The target is a DUF3718 domain-containing protein from bacteria, and the binder is an antibody Fv with a heavy and a light chain, each numbered sequentially from its first residue.

Target sequence: MKVILFLVISGISNGSDEAFNYQLQKEYTDTKECVQASIIMRKVLRAEDNLQARETDVFAHCEISKEGLNAEEYSQESNKIRRLEKFYTTTKW

Starting antibody, the first incumbent: VH: QVQLKQSGPGLVAPSQSLSITCTVSGFPFRVNGYSWVRQPPGKGLEWLGVILPLDRAYYNSALKSRLTISKDNSKSQVFLKMNSLQSEDTARYYCASLSPNGWYLEYWGQGTSVTVSA VL: DVLMTQSPLSLPVSLGDQASISCRSSQSLLSSDGNNEVEWYLQKPGQSPKLLIYKASNRASGVPNRFSGSGSGTDFTLKISRVEAEDLGVYYCFQSKWARQTFGGGTKLEIK

The two are predicted to dock like this:
């Protein structure tokens, strides 16, 4: 089973005033690892000083690959992602 | 296959509001940006605005006071609202999705024809 | 906002001719990462616009190699080496360097 972390970073560069939009992906085999990574990346990248940018939009989300899953399996695994996101957002780990 | 399907009214009275919905499929909706573009009859394309994954939006400067772009991630839908329509707002309105690695418009909806008449 | 000026406004051709369409921007479209953030779209009659060229010179998927884009900074060109009937329509350049984006005025490619 593949779980994909989607990371989207967009904003306006402070130096050049250029708009940027970067989408990066990383595969995981463990849903827990993906969700933990997504939360860490949101926290690390939220600091505007680290990006040298303004009006930043930092999105991180884990998505189950539909490859090899039926609709019920996909829904069950997607629900697991939502539960883990809520757990790790509200609990220290 | 990425698809953008548009819906909304085709005839609008002057001074009323336009609302168009764009439903996206074939791509993870939440990770992308979406733009609106219009084209008056016999005229060129005019960029209206864009909405990004966390709801940050940018608008055409001349139209900004009349435009709202929003979305519903749970329904994979993007919305255009435009207030105070006049006859010069008669146009075909398109939604489009951004490329994952840029701000250019890669996939387009079929367009919605809007006529503003008394 | 960046002004995108296309020329010519209308380009009559015979099938098999080479066609060349110019686009000039009021500001440099060269980004700090070395890309020229200019696109070319074709809109055939009754259809939605279709991406032909992105980042000045890259052909989109399914676009024939008779289409080529070139240029840097403020001056950009779309060339069609041998015009076919399916190439007829209106061509637009577009800048994607800044968040508030702009189209050129369009160039209608039509048969003499």
């Amino acid at each position: 089973m593949k779980v994909i972390l989607f990371l989207v970073i967009s904003g306006i560069s402070n130096g050049s005033d250029e708009a940027f939009n970067y989408q990066l992906q990383k595969e995981y085999t463990d849903t827990k690892e993906c969700v933990q990574a997504s939360i860490i990346m949101r926290k690390v990248l939220r600091a505007e000083d680290n990006l040298q940018a303004r009006e930043t939009d930092v999105f991180a989300h884990c998505e189950i690959s539909k490859e090899g899953l039926n609709a019920e399996e996909y829904s069950q695994e997607s629900n697991k992602i939502r539960r883990l996101e809520k757990f790790y957002t509200t609990t220290k780990w | 296959q990425v698809q953008l399907k548009q819906s909304g009214p085709g005839l609008v009275a002057p001074s009323q509001s336009l609302s168009i919905t764009c439903t996206v499929s074939g791509f993870p909706f939440r990770v992308n940006g979406y733009s609106w573009v219009r084209q008056p009859p016999g005229k060129g394309l005019e960029w209206l605005g864009v909405i990004l994954p966390l709801d940050r939006a940018y608008y055409n400067s001349a139209l900004k006071s009349r435009l709202t772009i929003s979305k519903d991630n749970s329904k994979s839908q993007v919305f255009l609202k435009m207030n105070s329509l006049q006859s010069e707002d008669t146009a075909r309105y398109y939604c489009a999705s951004l490329s994952p690695n840029g701000w250019y418009l890669e996939y387009w909806g079929q367009g919605t024809s809007v006529t503003v008449s008394a | 906002d960046v002004l995108m000026t296309q020329s010519p406004l209308s380009l009559p051709v015979s099938l098999g001719d080479q066609a060349s369409i110019s686009c000039r921007s009021s500001q440099s479209l060269l980004s700090s990462d070395g890309n020229n953030e200019v696109e070319w779209y074709l809109q055939k009659p009754g259809q939605s616009p279709k991406l032909l060229i992105y980042k000045a010179s890259n052909r989109a998927s399914g676009v024939p190699n008779r289409f080529s884009g070139s240029g840097s900074g403020t001056d950009f060109t779309l060339k069609i080496s041998r015009v076919e009937a399916e190439d007829l329509g209106v061509y637009y350049c577009f800048q994607s360097k800044w968040a508030r984006q702009t189209f050129g005025g369009g160039t209608k490619l039509e048969i003499k």

The structures and the binding outcomes discussed here all come from a structure prediction model, and none of them was measured in an assay.

The first variant carried the substitution light A99->I, in CDR-L3. The predicted affinity class for light A99->I was compromised, and the incumbent was retained. In the incumbent, light A99 made only slight contact with the target's A19. The model gave no reliable placement for the variant, so the contacts of the isoleucine cannot be read. A plausible reason is size, since isoleucine is much bulkier than the alanine it replaced.

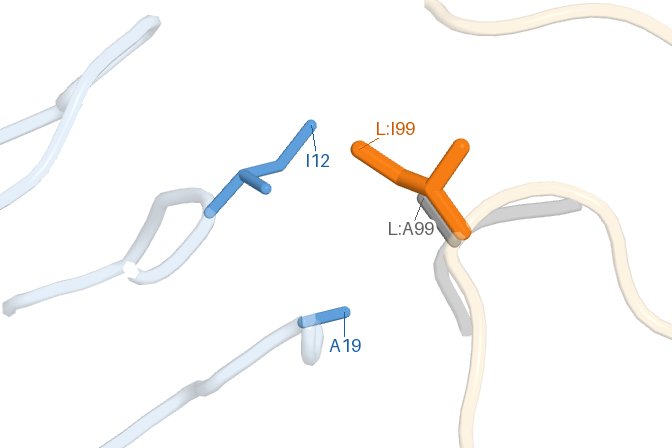
Light A99->I laid onto the earlier design's pose, with target residues I12 and A19. In every panel, a dashed line is a polar contact in that particular model; some don't hold up in repeat predictions, and the text doesn't count them.

The next substitution was heavy G102->N, in CDR-H3. The variant was predicted to be a worse binder, and the incumbent stayed. Heavy G102 had used its backbone to hydrogen-bond to the target's N21. With asparagine there, the model did not arrive at a trustworthy complex. Glycine has no side chain, so the loss may reflect a lack of room for one beside N21.

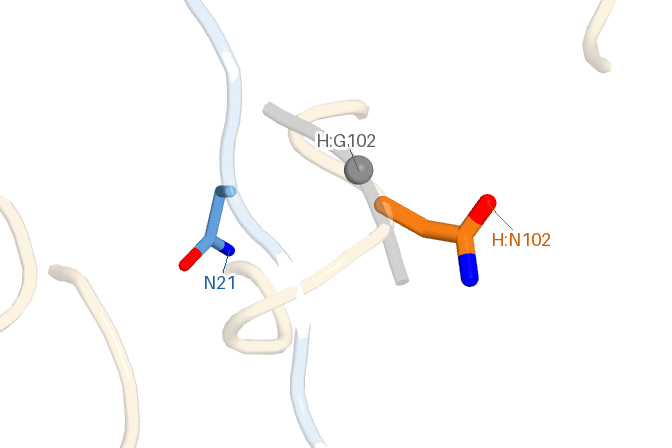
Heavy G102->N laid onto the earlier design's pose, with target residue N21.

In light K97->Y, the substitution again fell in CDR-L3. It seemed to diminish affinity, and by a large margin in the prediction, so it was not carried forward. Light K97 had packed against the target's E18 and formed a salt bridge with it, while its backbone hydrogen-bonded to that of A19. No dependable pose was obtained for the tyrosine. Tyrosine is uncharged and cannot replace the salt bridge to E18, which probably accounts for at least part of the loss.

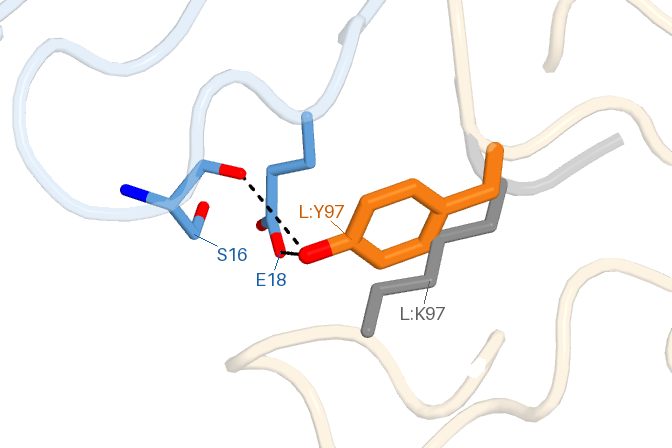
Light K97->Y, with target residues S16 and E18.

Light D33->N placed an amide where CDR-L1 had carried an acid. With this substitution introduced, the model predicted tighter binding, and the variant became the incumbent. Light D33 had made no steady contact with the target, whereas light N33 just reached the target's Y22. So slight a contact hardly explains the gain. Removing a negative charge may have helped, because the light chain faces the acidic target residues D17 and E18.

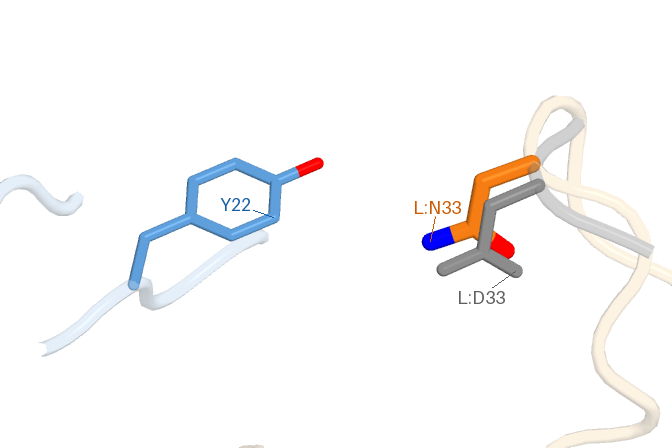
Light D33->N, with target residue Y22.

Heavy V31->W, in CDR-H1, was made on that new incumbent. Its predicted affinity class was compromised, and the substitution was dropped. Heavy V31 had rested against the target's F6 and F59. The tryptophan kept both and added V8, H61 and E63, while heavy P28 lost its packing against E63. The variant thus touched more of the target and still ranked lower. The bulk of the indole may have cost more than its extra contacts returned, though the contacts alone do not show this.

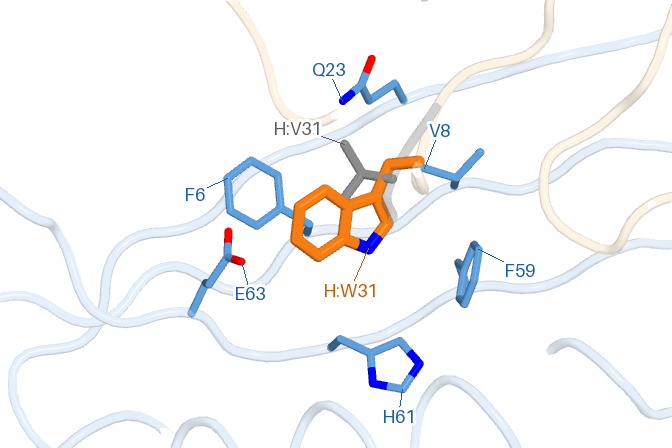
Heavy V31->W, with target residues F6, V8, Q23, F59, H61 and E63.

Heavy L54->V shortened a hydrophobic side chain in CDR-H2. The variant was predicted to be a worse binder, and the incumbent was unchanged. Both leucine and valine packed against the target's D57 and F59, so the direct contacts were the same in kind. Elsewhere, heavy R30 no longer packed against H61. Valine is the smaller side chain and may have filled the space over F59 less well.

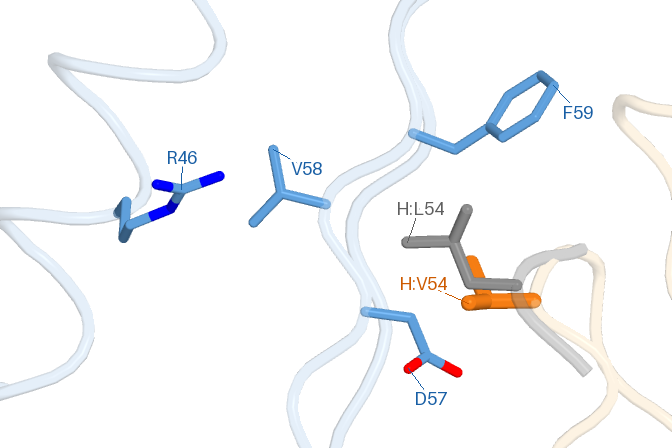
Heavy L54->V, with target residues R46, D57, V58 and F59.

Heavy G102->V returned to the glycine of CDR-H3. The substitution seemed to diminish affinity, with a large predicted loss, and it was rejected. In this incumbent heavy G102 made only light contact with the target's N21, and the valine variant had no pose firm enough to interpret. As with asparagine, the likeliest explanation is the added side chain, here a branched and hydrophobic one.

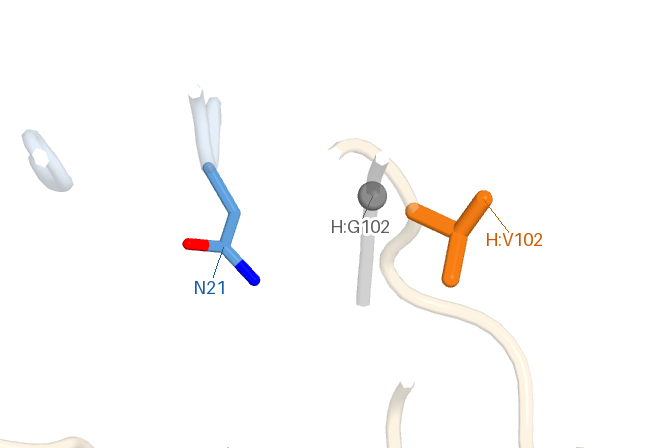
Heavy G102->V, with target residue N21.

Heavy W103->F exchanged one aromatic residue for a smaller one, also in CDR-H3. With this substitution introduced, tighter binding was predicted, and the variant became the incumbent. Heavy W103 had packed against the target's A19, F20 and N21, and its side chain had hydrogen-bonded to the backbone of F20. The phenylalanine gave up that bond but kept all three packing contacts, and heavy R56 now also packed against D57. The ring evidently remained useful without its polar group, but the contacts do not fully explain why the variant ranked higher.

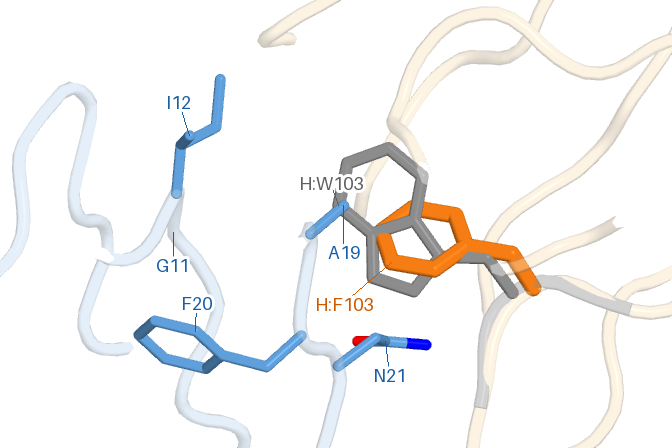
Heavy W103->F, with target residues G11, I12, A19, F20 and N21.

Heavy G102->F put a large aromatic side chain at the same glycine. The predicted affinity class was severely compromised, and the incumbent was kept. Heavy G102 had by now been modelled with backbone hydrogen bonds to N21, and the phenylalanine retained only a faint contact there. The damage spread: heavy V31 lost a backbone hydrogen bond to Q23, heavy P100 its packing on Q23, and heavy R56 its packing on D57. The ring was probably too large for this position and displaced the neighbouring contacts.

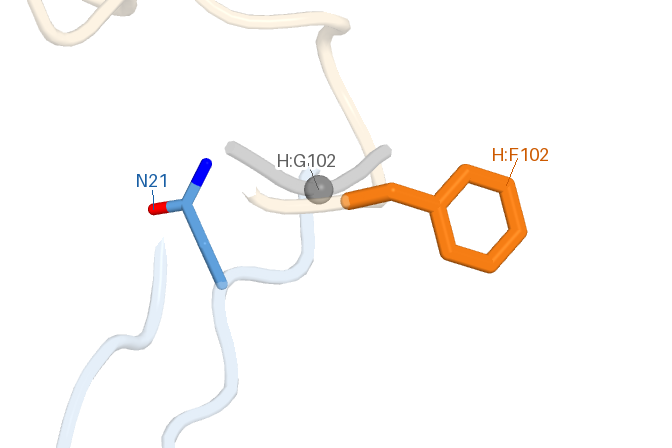
Heavy G102->F, with target residue N21.

Heavy V31->A trimmed the CDR-H1 residue that had earlier been enlarged to tryptophan. The variant was predicted to be a better binder and became the incumbent. The listed contacts did not change: valine and alanine alike packed against the target's F6 and F59 and hydrogen-bonded to Q23 through the backbone. The contacts therefore give no direct reason for the gain, although a preference for a small side chain would agree with the poor showing of tryptophan.

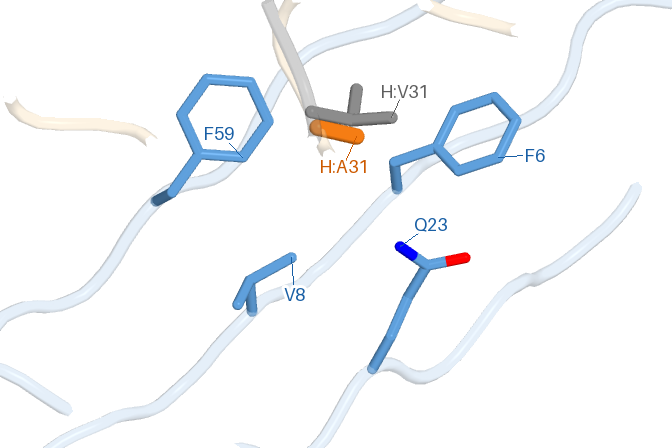
Heavy V31->A, with target residues F6, V8, Q23 and F59.

Heavy L54->T brought a hydroxyl group to CDR-H2. It seemed to diminish affinity in the prediction, and the incumbent stood. The threonine still packed against the target's D57 and F59 and gained a hydrogen bond to D57, but heavy A31 lost its packing against F59. The new polar contact apparently did not repay the loss of leucine's larger hydrophobic surface.

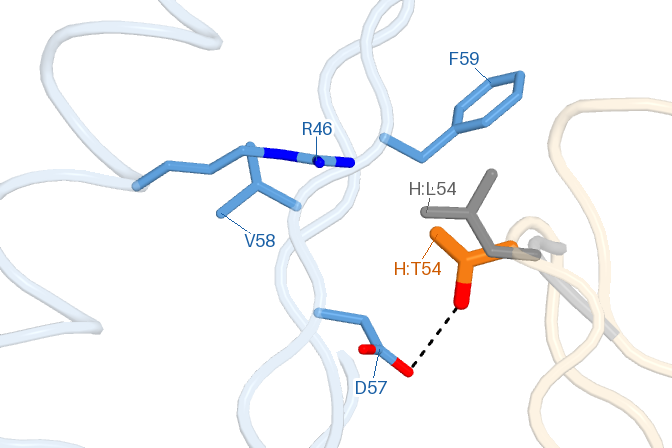
Heavy L54->T, with target residues R46, D57, V58 and F59.

Heavy L54->V was then repeated on the newer incumbent, which differed from the earlier background at heavy W103 and heavy V31. With the substitution introduced, looser binding was again predicted, and leucine was retained. Valine kept the packing against D57 and F59, and no other contact was recorded as lost. The smaller hydrophobic surface remains the simplest explanation.

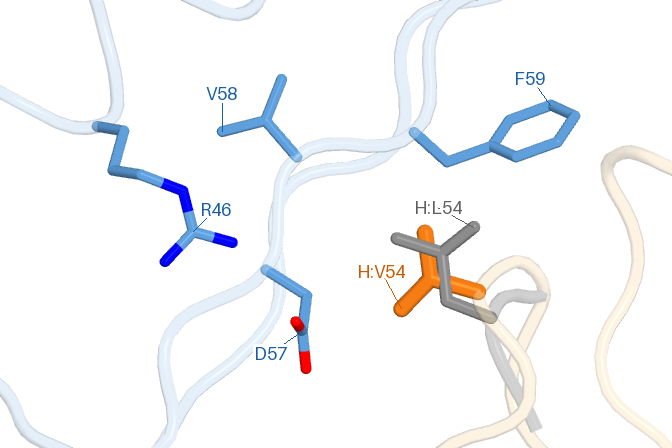
Heavy L54->V on the newer incumbent, with target residues R46, D57, V58 and F59.

Heavy L54->S reduced the same side chain further. Its predicted affinity class was compromised, and it was not adopted. The serine hydrogen-bonded to D57 and packed against it, but contact with F59 was gone. Heavy A31 also lost F59, and heavy R56 lost its hydrogen bond to the backbone of E55, while heavy S99 gained a backbone hydrogen bond to N21. Serine is small and polar, a poor substitute for leucine against an aromatic ring.

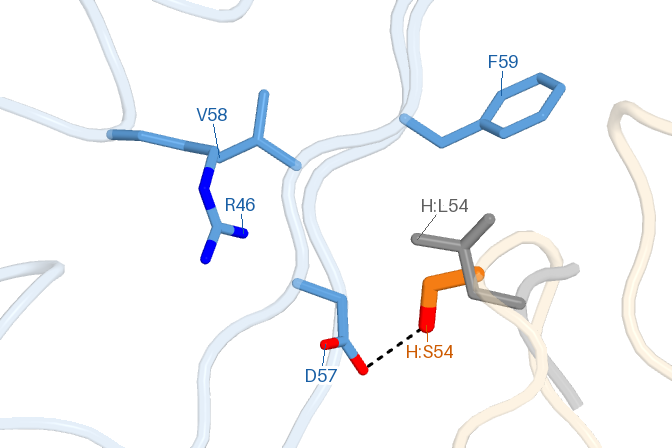
Heavy L54->S, with target residues R46, D57, V58 and F59.

Heavy L52->P introduced a proline into CDR-H2. The variant was predicted to be a far worse binder, and the incumbent remained. Heavy L52 had only grazed the target's S10, so lost contact can hardly explain so large a drop. No reliable pose was available for the variant. Proline restricts the backbone, and a disturbed loop is the more likely cause.

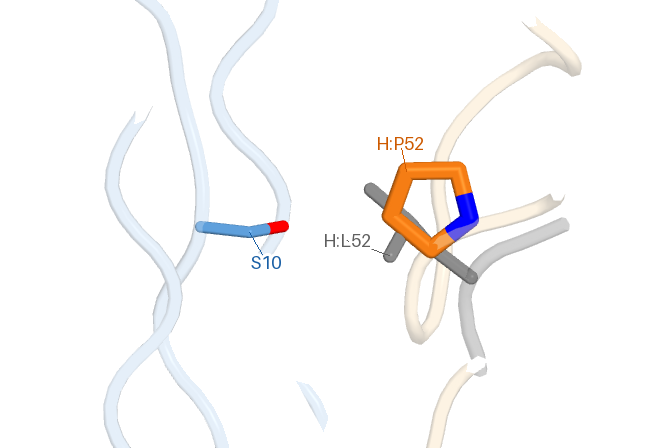
Heavy L52->P laid onto the earlier design's pose, with target residue S10.

Heavy G102->D placed an acidic side chain at the CDR-H3 glycine. The substitution seemed to diminish affinity, again by a large predicted margin, and was discarded. The glycine's backbone hydrogen bonds to N21 could not be traced in the variant, which lacked a dependable pose. The result fits the view that this position tolerates no side chain, whether polar, hydrophobic, aromatic or charged.

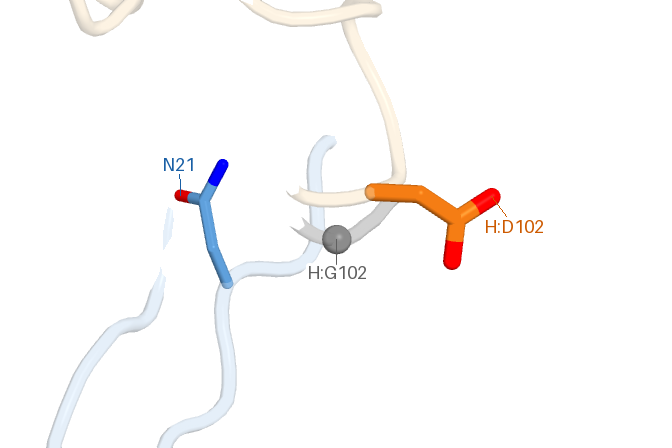
Heavy G102->D laid onto the earlier design's pose, with target residue N21.

Heavy N101->L replaced the neighbouring polar residue with a hydrophobic one. With it introduced, looser binding was predicted, and the asparagine was kept. Heavy N101 had made slight contacts with the target's N21, Y22 and Q23, of which the leucine kept only the one with N21. Leucine cannot form the polar interactions open to an amide, which may matter beside N21 and Q23.

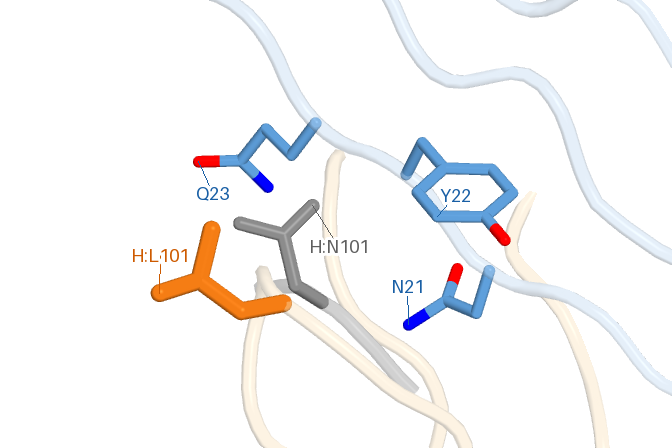
Heavy N101->L, with target residues N21, Y22 and Q23.

The best design of the series was therefore the incumbent carrying light D33->N, heavy W103->F and heavy V31->A, which was predicted to bind far better than the starting antibody.

Best design: VH: QVQLKQSGPGLVAPSQSLSITCTVSGFPFRANGYSWVRQPPGKGLEWLGVILPLDRAYYNSALKSRLTISKDNSKSQVFLKMNSLQSEDTARYYCASLSPNGFYLEYWGQGTSVTVSA VL: DVLMTQSPLSLPVSLGDQASISCRSSQSLLSSNGNNEVEWYLQKPGQSPKLLIYKASNRASGVPNRFSGSGSGTDFTLKISRVEAEDLGVYYCFQSKWARQTFGGGTKLEIK

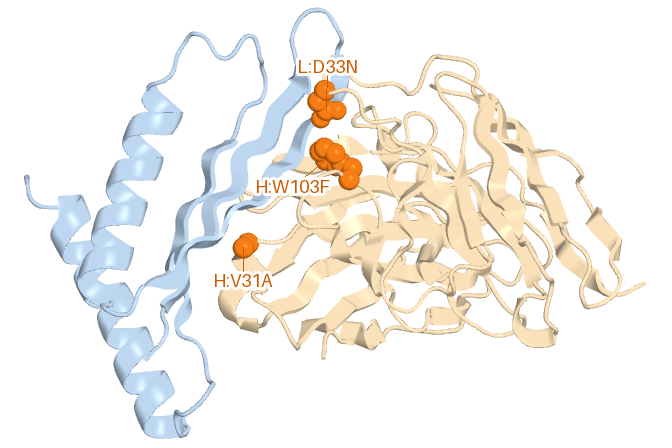
The whole complex, target in pale blue and binder in pale orange, with the side chains that differ from the start as orange spheres.

For this target, the predictions favored a binder that met the strand residues A19 to Q23 with CDR-H3. Heavy G102 should stay glycine, since all four replacements lowered the ranking. Heavy 103 needed an aromatic side chain against A19, F20 and N21, with phenylalanine preferred to tryptophan. At heavy 101, asparagine was favored over leucine.

Around F6 and F59, a small residue was favored at heavy 31, where alanine surpassed valine and tryptophan did worse. Heavy 54 called for leucine: valine, threonine and serine all ranked lower, even when they gained a hydrogen bond to D57. Nothing larger was tried there. Proline at heavy 52 was to be avoided.

The target's acidic residues favored positive or neutral partners. Light K97 paired with E18, and heavy R56 formed a salt bridge with D57 in the best model. Light N33, which hydrogen-bonded to Y22 in that model, was preferred to aspartate, and light A99 to the bulkier isoleucine. These preferences remain computed ones, and whether any of the designs binds is unknown.